Scientist: The target's only cysteine sits in a strand at the binding site, with helices nearby. The protein is a HicB-like antitoxin domain-containing protein from Candidatus Daviesbacteria, and the binder is a 71-residue minibinder.

The target sequence is: MGAAGKEVYATLLTIILNLSQKSHAVAKNLWYTNSMIKKKLLKYTVIYTEEPEEGFTVTVPSLPGCVTYGKNLKEAEKMAKEAIELYLESLKAHEETIPEGNKSFIGSVDLEFPYANA

The starting binder sequence is: SEELDRLADEIGVEIMREARRRGIDIRASMVKAYPDSLRVVYKNSRGEKFEIDFYWDPDDPGNIEAVMKKL

Predicted starting complex, target first:
């Protein structure tokens, strides 16, 4: 991200944080429709990244921008489900395609590598 | 695009980190980035959901319009 992009990024973050502190009351008009809802099993790879001070940040590689946090791994796992549901609800509400979540695999490579002297 | 997806991840991580630092009640977030807009959806600890849509001119991104609604 270039310097102009970083400035926009910082501005957006400030706006988002300031707006989220204010309550907005919007009248909800709800049409009730009784229908059979067909559920599909979806599986998404989740990454838990330990934070320096405490807890875990949760990200989902196949759902860019899906982020949450938990104070410990158990809470982070619970929050992961909530964050994914929030993401998918938004995609559906905006008639956007729901990405496939199980196309990635985690692996490791073992290497012997000479260390440089300090 | 891949660049916009990376931006969305970066913004999402920063939102969650700043919310914790500032004591702002955001439990989960969703960020979707487009060339001329950004959609942020978040949920608080009470289960209330909000959407904030940001718009700008991609050729002149200094002016950003924001619209917030409760879902």
């Amino acid at each position: 991200m270039g310097a102009a992009g970083k400035e926009v990024y910082a501005t957006l973050l400030t706006i988002i944080l300031n707006l989220s502190q204010k309550s907005h009351a919007v009248a909800k008009n709800l049409w009730y429709t009784n229908s059979m809802i067909k559920k599909k099993l979806l599986k998404y790879t989740v990454i838990y990244t330990e934070e320096p001070e405490e807890g875990f940040t949760v990200t989902v590689p196949s759902l860019p921008g899906c982020v949450t946090y938990g104070k410990n791994l158990k809470e982070a796992e619970k929050m992961a489900k909530e964050a994914i549901e929030l993401y998918l609800e938004s995609l559906k509400a905006h008639e956007e395609t729901i990405p496939e979540g199980n196309k990635s695999f985690i692996g490791s490579v073992d290497l012997e590598f000479p260390y440089a002297n300090a | 695009s891949e660049e916009l997806d990376r931006l969305a991840d970066e913004i999402g991580v920063e939102i969650m980190r700043e919310a914790r630092r500032r004591g702002i009640d955001i439990r989960a977030s969703m960020v979707k980035a487009y060339p001329d807009s950004l959609r942020v959806v978040y949920k608080n600890s009470r289960g209330e959901k909000f959407e904030i849509d940001f718009y700008w001119d991609p050729d002149d991104p200094g002016n950003i319009e924001a619209v917030m609604k409760k879902l």

How do they meet?

Colleague: Every structure and outcome here is a prediction, not a measurement. The binder's first strand pairs with the target's backbone around Cys66, while its helix and sheet contact the target's helices. Each design makes substitutions in the reference, the best binder so far, and is compared with it.

Scientist: What does Ala28Lys do in the binder's first strand?

Colleague: It ranks far lower. Ala28 rests against the target's Ala83, and with lysine no reliable complex is predicted. A long, charged chain may be hard to accommodate there, even with the target's Glu82 nearby.

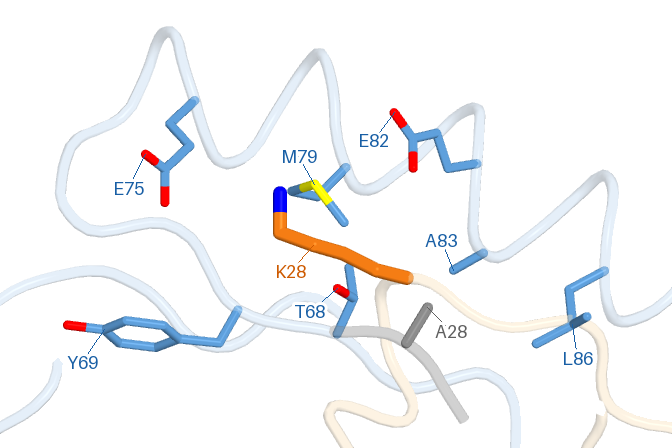
Ala28Lys overlaid on the reference pose near target Met79, Glu82 and Ala83, with the old side chain gray, the new one orange and target residues blue. Each close-up shows one of several predicted models, with close polar atoms joined by dashes; the text counts only contacts that most of the models share.

Scientist: And Met30Phe, along the same strand?

Colleague: That is predicted to impair binding. Both side chains lie against the target's Tyr87 and Ser90, but binder Arg39 loses its hydrogen bond to Ser90, and binder Leu7 leaves target Tyr9. The rigid ring may settle less easily than flexible methionine.

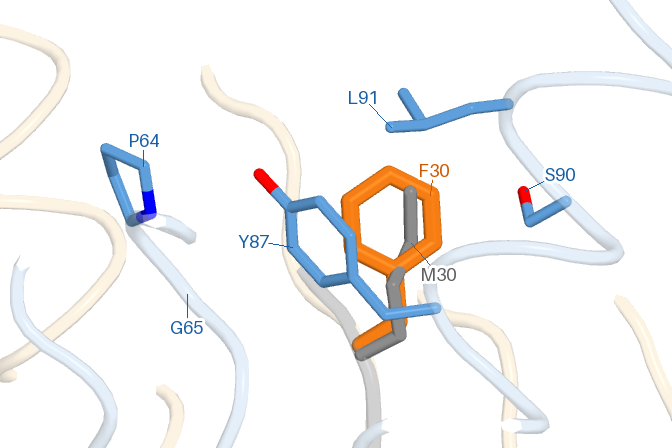
Met30Phe beside target Tyr87, Ser90 and Leu91.

Scientist: How about Glu14Asp in the helix together with Arg39Pro in the second strand?

Colleague: The pair is computed to be strongly unfavorable, with no dependable pose. Glu14 normally touches the target's Tyr9 and Leu13, while Arg39 hydrogen-bonds to its Ser90 and His94 and forms a salt bridge with its Glu96. Proline cannot make those bonds and suits strands poorly, but the shortened acid may also contribute.

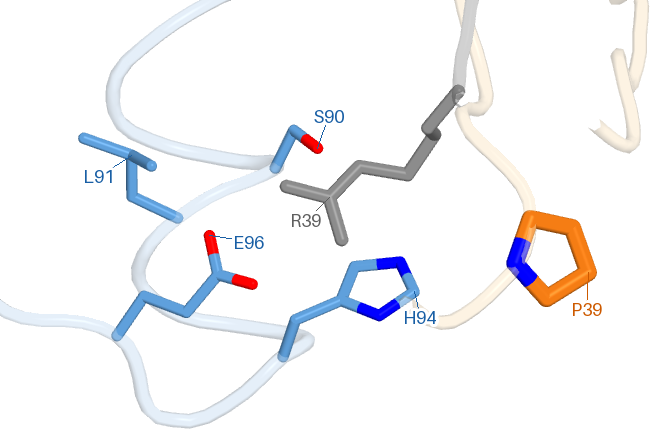
Arg39Pro overlaid on the reference pose near target Ser90, His94 and Glu96.

Scientist: What about Arg22Val, near the end of the helix?

Colleague: It is predicted to be neutral, so the reference stays. Arg22 leans on the target's Leu17, whereas valine finds no lasting partner, and binder Leu7 again leaves target Tyr9. Those contacts appear dispensable.

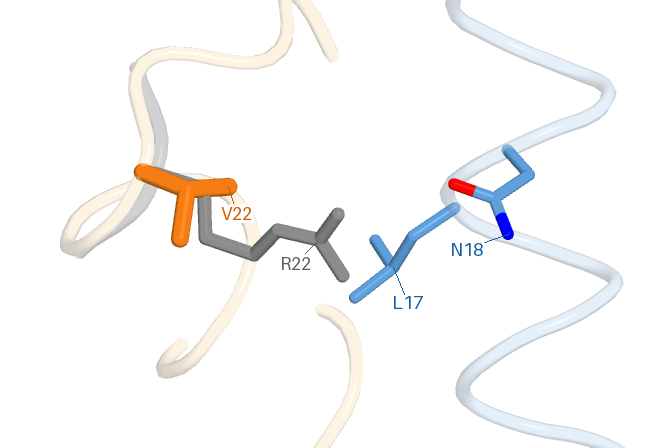
Arg22Val near target Leu17 and Asn18.

Scientist: Suppose the loop takes Ile24Met and the second strand takes Arg39Ala.

Colleague: That design ranks lower. Neither new residue holds a steady contact, so Ile24's packing on target Leu17 and Gln21 disappears along with Arg39's polar network. Binder Leu7, Ile26 and Lys32 also lose their partners. The loosening is widespread and cannot be assigned to either substitution alone.

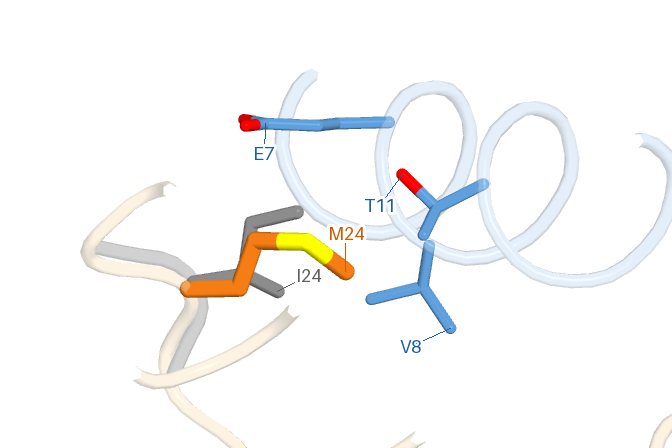
Ile24Met near target Glu7, Val8 and Thr11, with the earlier binder overlaid on the new pose.

Scientist: How does Arg20Trp fare in the helix?

Colleague: It is predicted to be deleterious. Tryptophan keeps arginine's contact with the target's Tyr69 but gives up the salt bridge to the target's Glu51. Binder Arg27 gains a salt bridge to target Glu75, apparently without making up the loss.

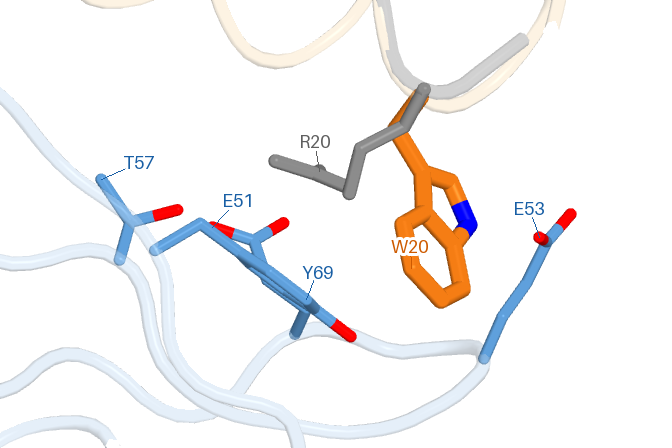
Arg20Trp beside target Glu51 and Tyr69.

Scientist: And Leu38Asn, in the second strand?

Colleague: It is predicted to impair binding severely. Leu38 only grazes the target's Leu12 and Ile16, yet asparagine leaves no credible complex. Direct contacts hardly explain that. Perhaps leucine supports the binder's own hydrophobic core, where a polar amide would be costly.

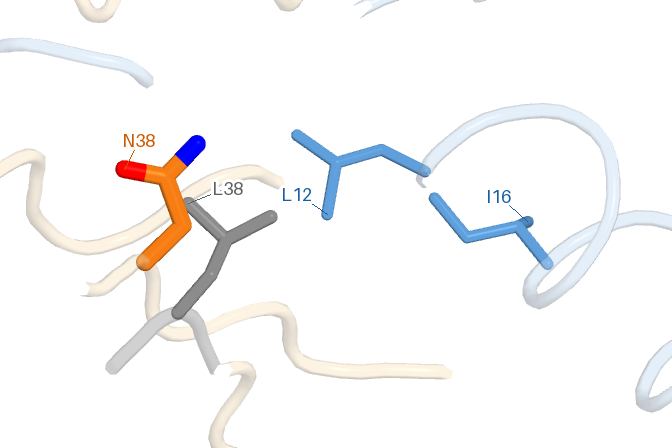
Leu38Asn near target Leu12 and Ile16.

Scientist: What happens with Lys49Phe in the third strand?

Colleague: It ranks about level and is not kept. Phenylalanine retains the contact with target Leu86 and trades a salt bridge to target Glu89 for packing on target Leu30. Hydrogen bonds from binder Ser29 and Arg39 also drop out, so gains and losses may cancel.

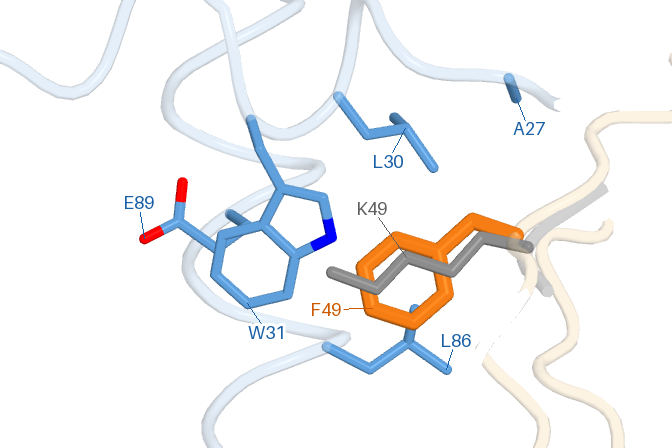
Lys49Phe among target Leu30, Leu86 and Glu89.

Scientist: Back in the helix, what does Asp9Asn do?

Colleague: Predicted binding is essentially unchanged, and Asp9 stays. Both residues hydrogen-bond to the backbone of the target's Gly65, which suggests that this contact needs a polar group but no negative charge.

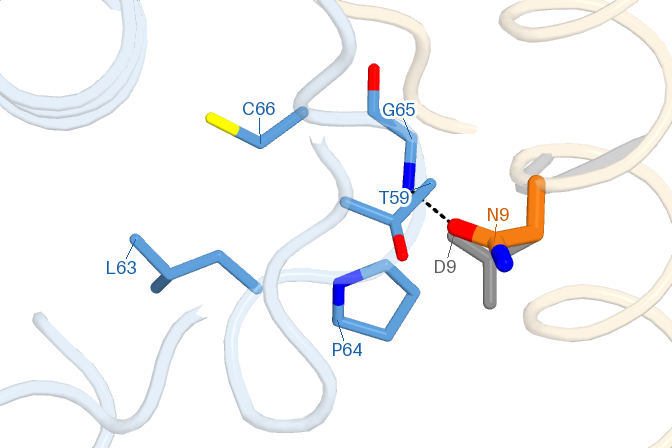
Asp9Asn beside target Pro64, Gly65 and Cys66.

Scientist: And Lys32His, in the first strand?

Colleague: That ranks much lower. Lys32 lies against the target's Leu91, and with histidine the complex is no longer placed with confidence. A shorter, stiffer ring may be unable to copy lysine's reach, though that contact alone hardly accounts for so large an effect.

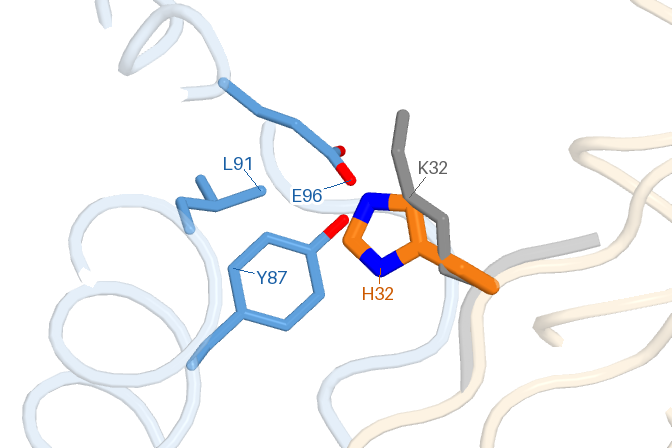
Lys32His near target Tyr87, Leu91 and Glu96.

Scientist: What about Asp5Pro, early in the helix?

Colleague: It is predicted to be neutral and is not carried forward. Proline touches the target's Pro64 as aspartate does, and binder Lys32 gains a salt bridge to target Glu96. Proline is often tolerated near a helix's start, where it disrupts little backbone bonding.

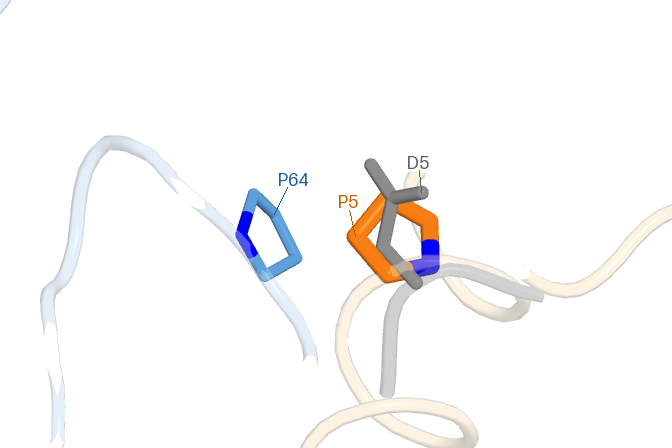
Asp5Pro next to target Pro64.

Scientist: How does Ala28His compare?

Colleague: It is predicted to improve binding and becomes the reference. Where alanine meets only the target's Ala83, histidine also packs against its Thr68, Met79 and Glu82, and hydrogen-bonds to Thr68 and Glu82. The compact, polar ring seems to fill this space while satisfying its polar lining. That apparently outweighs losing binder Lys43's salt bridge to Glu82 and binder Pro61's contact with target Val8.

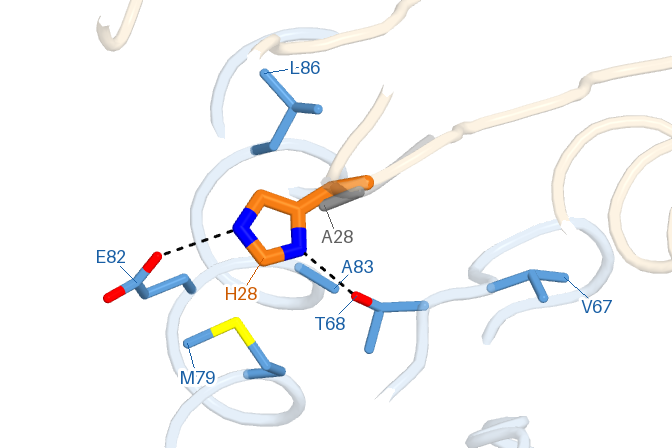
Ala28His among target Thr68, Met79, Glu82 and Ala83.

Scientist: With His28 in place, what do Met30Asp and Val31Ile do together?

Colleague: They are computed to be highly unfavorable, and no trustworthy pose emerges. Met30 normally covers target Tyr87 and Ser90, and Val31 pairs with the backbone of target Gly65. Putting a charge in place of hydrophobic packing is a plausible cause, but the bulkier isoleucine cannot be ruled out.

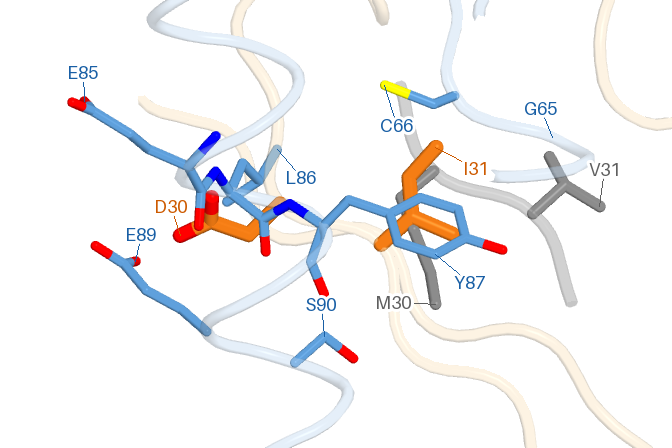
Met30Asp and Val31Ile overlaid on the reference pose near target Gly65, Tyr87 and Ser90.

Scientist: And Ala8Met with Glu14Gln, both in the helix?

Colleague: This design ranks far lower, again without a convincing complex. In the reference, Ala8 just brushes target Pro64 and Gly65, and Glu14 touches target Leu13. Methionine may crowd that loop, or the lost charge may matter. The pair does not separate these possibilities.

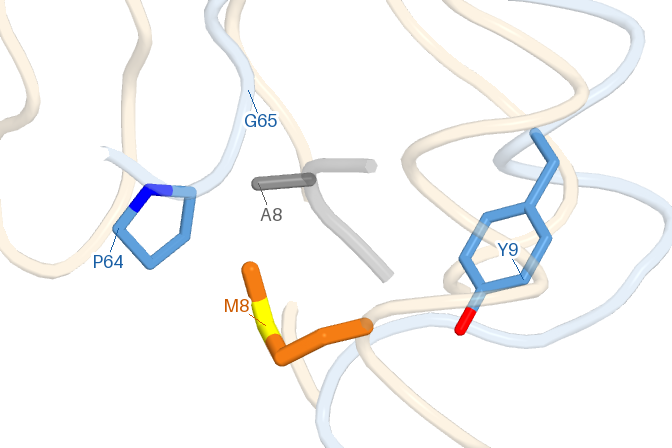
Ala8Met overlaid on the reference pose near target Tyr9, Pro64 and Gly65.

Scientist: What does Phe54Met do in the third strand?

Colleague: The ranking barely moves, so Phe54 remains. Methionine reaches the same target residues, Leu12, Ile15 and Ile16. This aliphatic patch seems to need hydrophobic bulk, with no special preference for a ring.

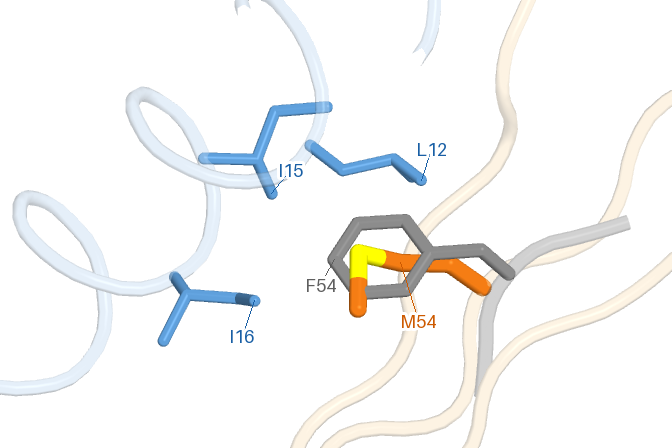
Phe54Met against target Leu12, Ile15 and Ile16.

Scientist: What about His28Phe?

Colleague: It is predicted to be strongly deleterious, with no reliable pose. Phenylalanine is somewhat larger and lacks the nitrogens that bond to target Thr68 and Glu82. Since alanine is tolerated and lysine is not, the space probably accepts either a small residue or one with closely matched shape and polarity.

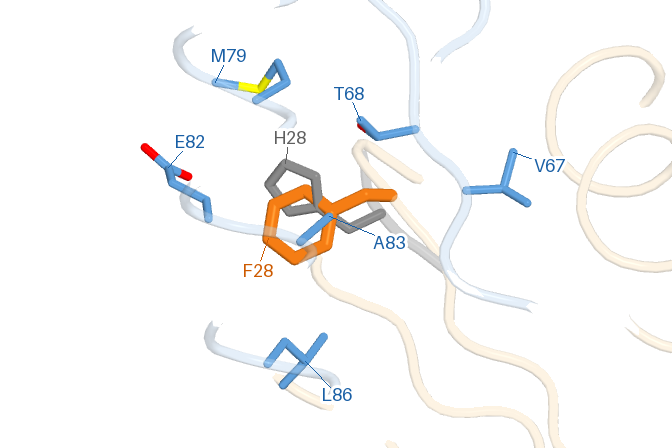
His28Phe near target Thr68, Met79, Glu82 and Ala83.

Scientist: How do Asp9Thr in the helix and Ser29Val in the first strand fare?

Colleague: Together they rank higher and become the reference. Thr9 keeps the hydrogen bond to target Gly65, though not aspartate's contact with Pro64. Val29 preserves the backbone pairing with target Val67 and replaces serine's additional hydrogen bond with packing on that valine. Binder Tyr42 also gains a hydrogen bond to the backbone of target Ser20. Valine suits both a strand and a hydrophobic neighbor, but the credit belongs to the pair.

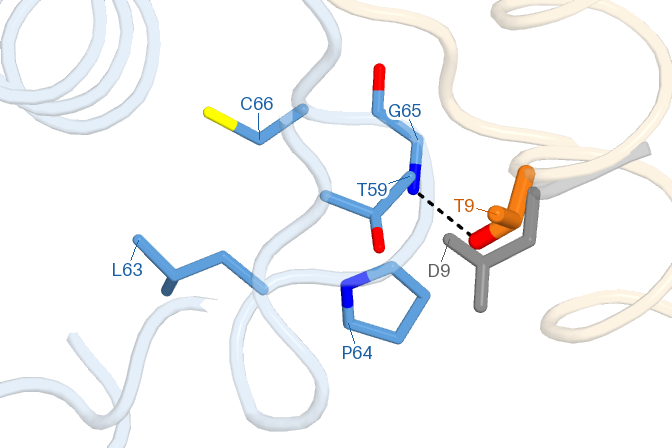
Asp9Thr beside target Pro64, Gly65 and Cys66.

Scientist: And Arg20Glu on that background?

Colleague: It is computed to be unfavorable. Glutamate loses both the salt bridge to the target's Glu51 and the packing on its Tyr69, and may be repelled by that acid. Together with the tryptophan result, this suggests that positive charge is useful here.

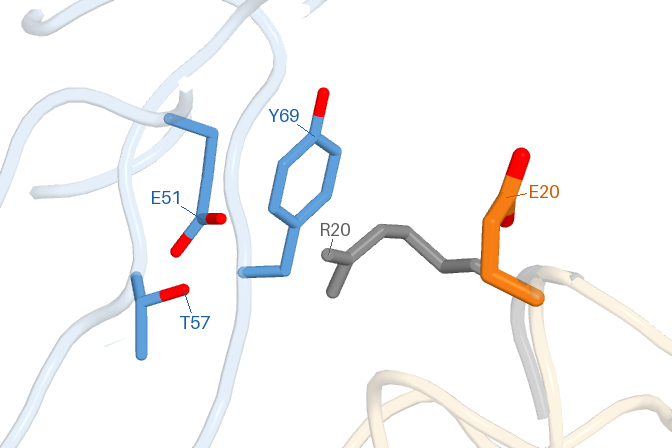
Arg20Glu near target Glu51 and Tyr69.

Scientist: What does Met68Arg do in the fourth strand?

Colleague: It is predicted to be beneficial and is kept. Arginine still packs on target Leu19, gives up methionine's contact with target His24, and gains a backbone hydrogen bond with target Val26. Binder Lys69 now touches target Lys28, while Tyr42's bond to target Ser20 disappears. Because the new bond involves backbone atoms, arginine may help indirectly, by letting this strand lie along the target.

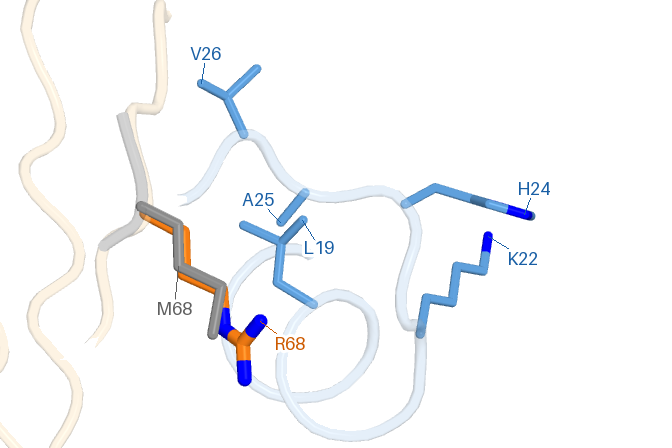
Met68Arg near target Leu19, His24 and Val26.

Scientist: Which design comes out best overall?

Colleague: The one carrying Asp9Thr, Ala28His, Ser29Val and Met68Arg. It ranks far higher than the start, and its interface is confidently predicted.

Its sequence is: SEELDRLATEIGVEIMREARRRGIDIRHVMVKAYPDSLRVVYKNSRGEKFEIDFYWDPDDPGNIEAVRKKL

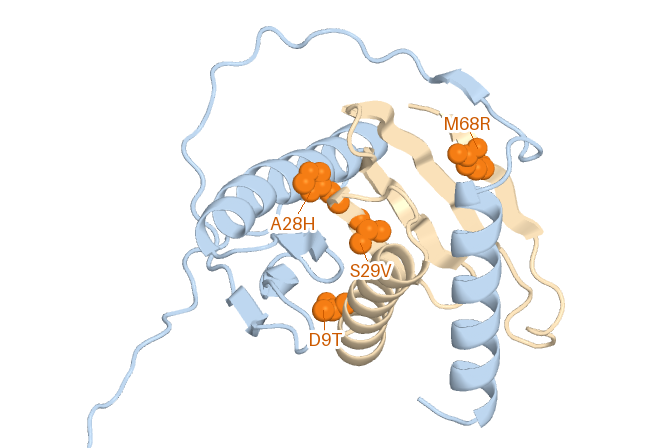
The final complex, with the target pale blue, the binder pale orange and the side chains that differ from the start shown as orange spheres.

Scientist: So what does this target want from a binder?

Colleague: The predictions favor backbone pairing in two places: binder Val29 and Val31 with target Val67 and Gly65, and binder Arg68 and Lys70 with target Val26 and Lys28. They favor histidine at binder position 28, bonding to target Thr68 and Glu82, and a small polar residue at position 9 for target Gly65.

Among the binder's hydrophobic positions, they favor methionine at 30 against target Tyr87, leucine at 38, and phenylalanine or methionine at 54 against the target's Leu12 helix. Lys32 and Arg20 are worth keeping, although Arg20's salt bridge is absent from the final model. Arg39 probably is too, for its network with target Ser90, His94 and Glu96, though it is only ever changed alongside another residue. Binder positions 5, 22 and 49 look more forgiving.

The predictions argue against lysine or phenylalanine at 28, phenylalanine at 30, histidine at 32, asparagine at 38, and tryptophan or glutamate at 20. Proline or alanine at 39, aspartate at 30 and methionine at 8 are also suspect, on the weaker evidence of paired substitutions.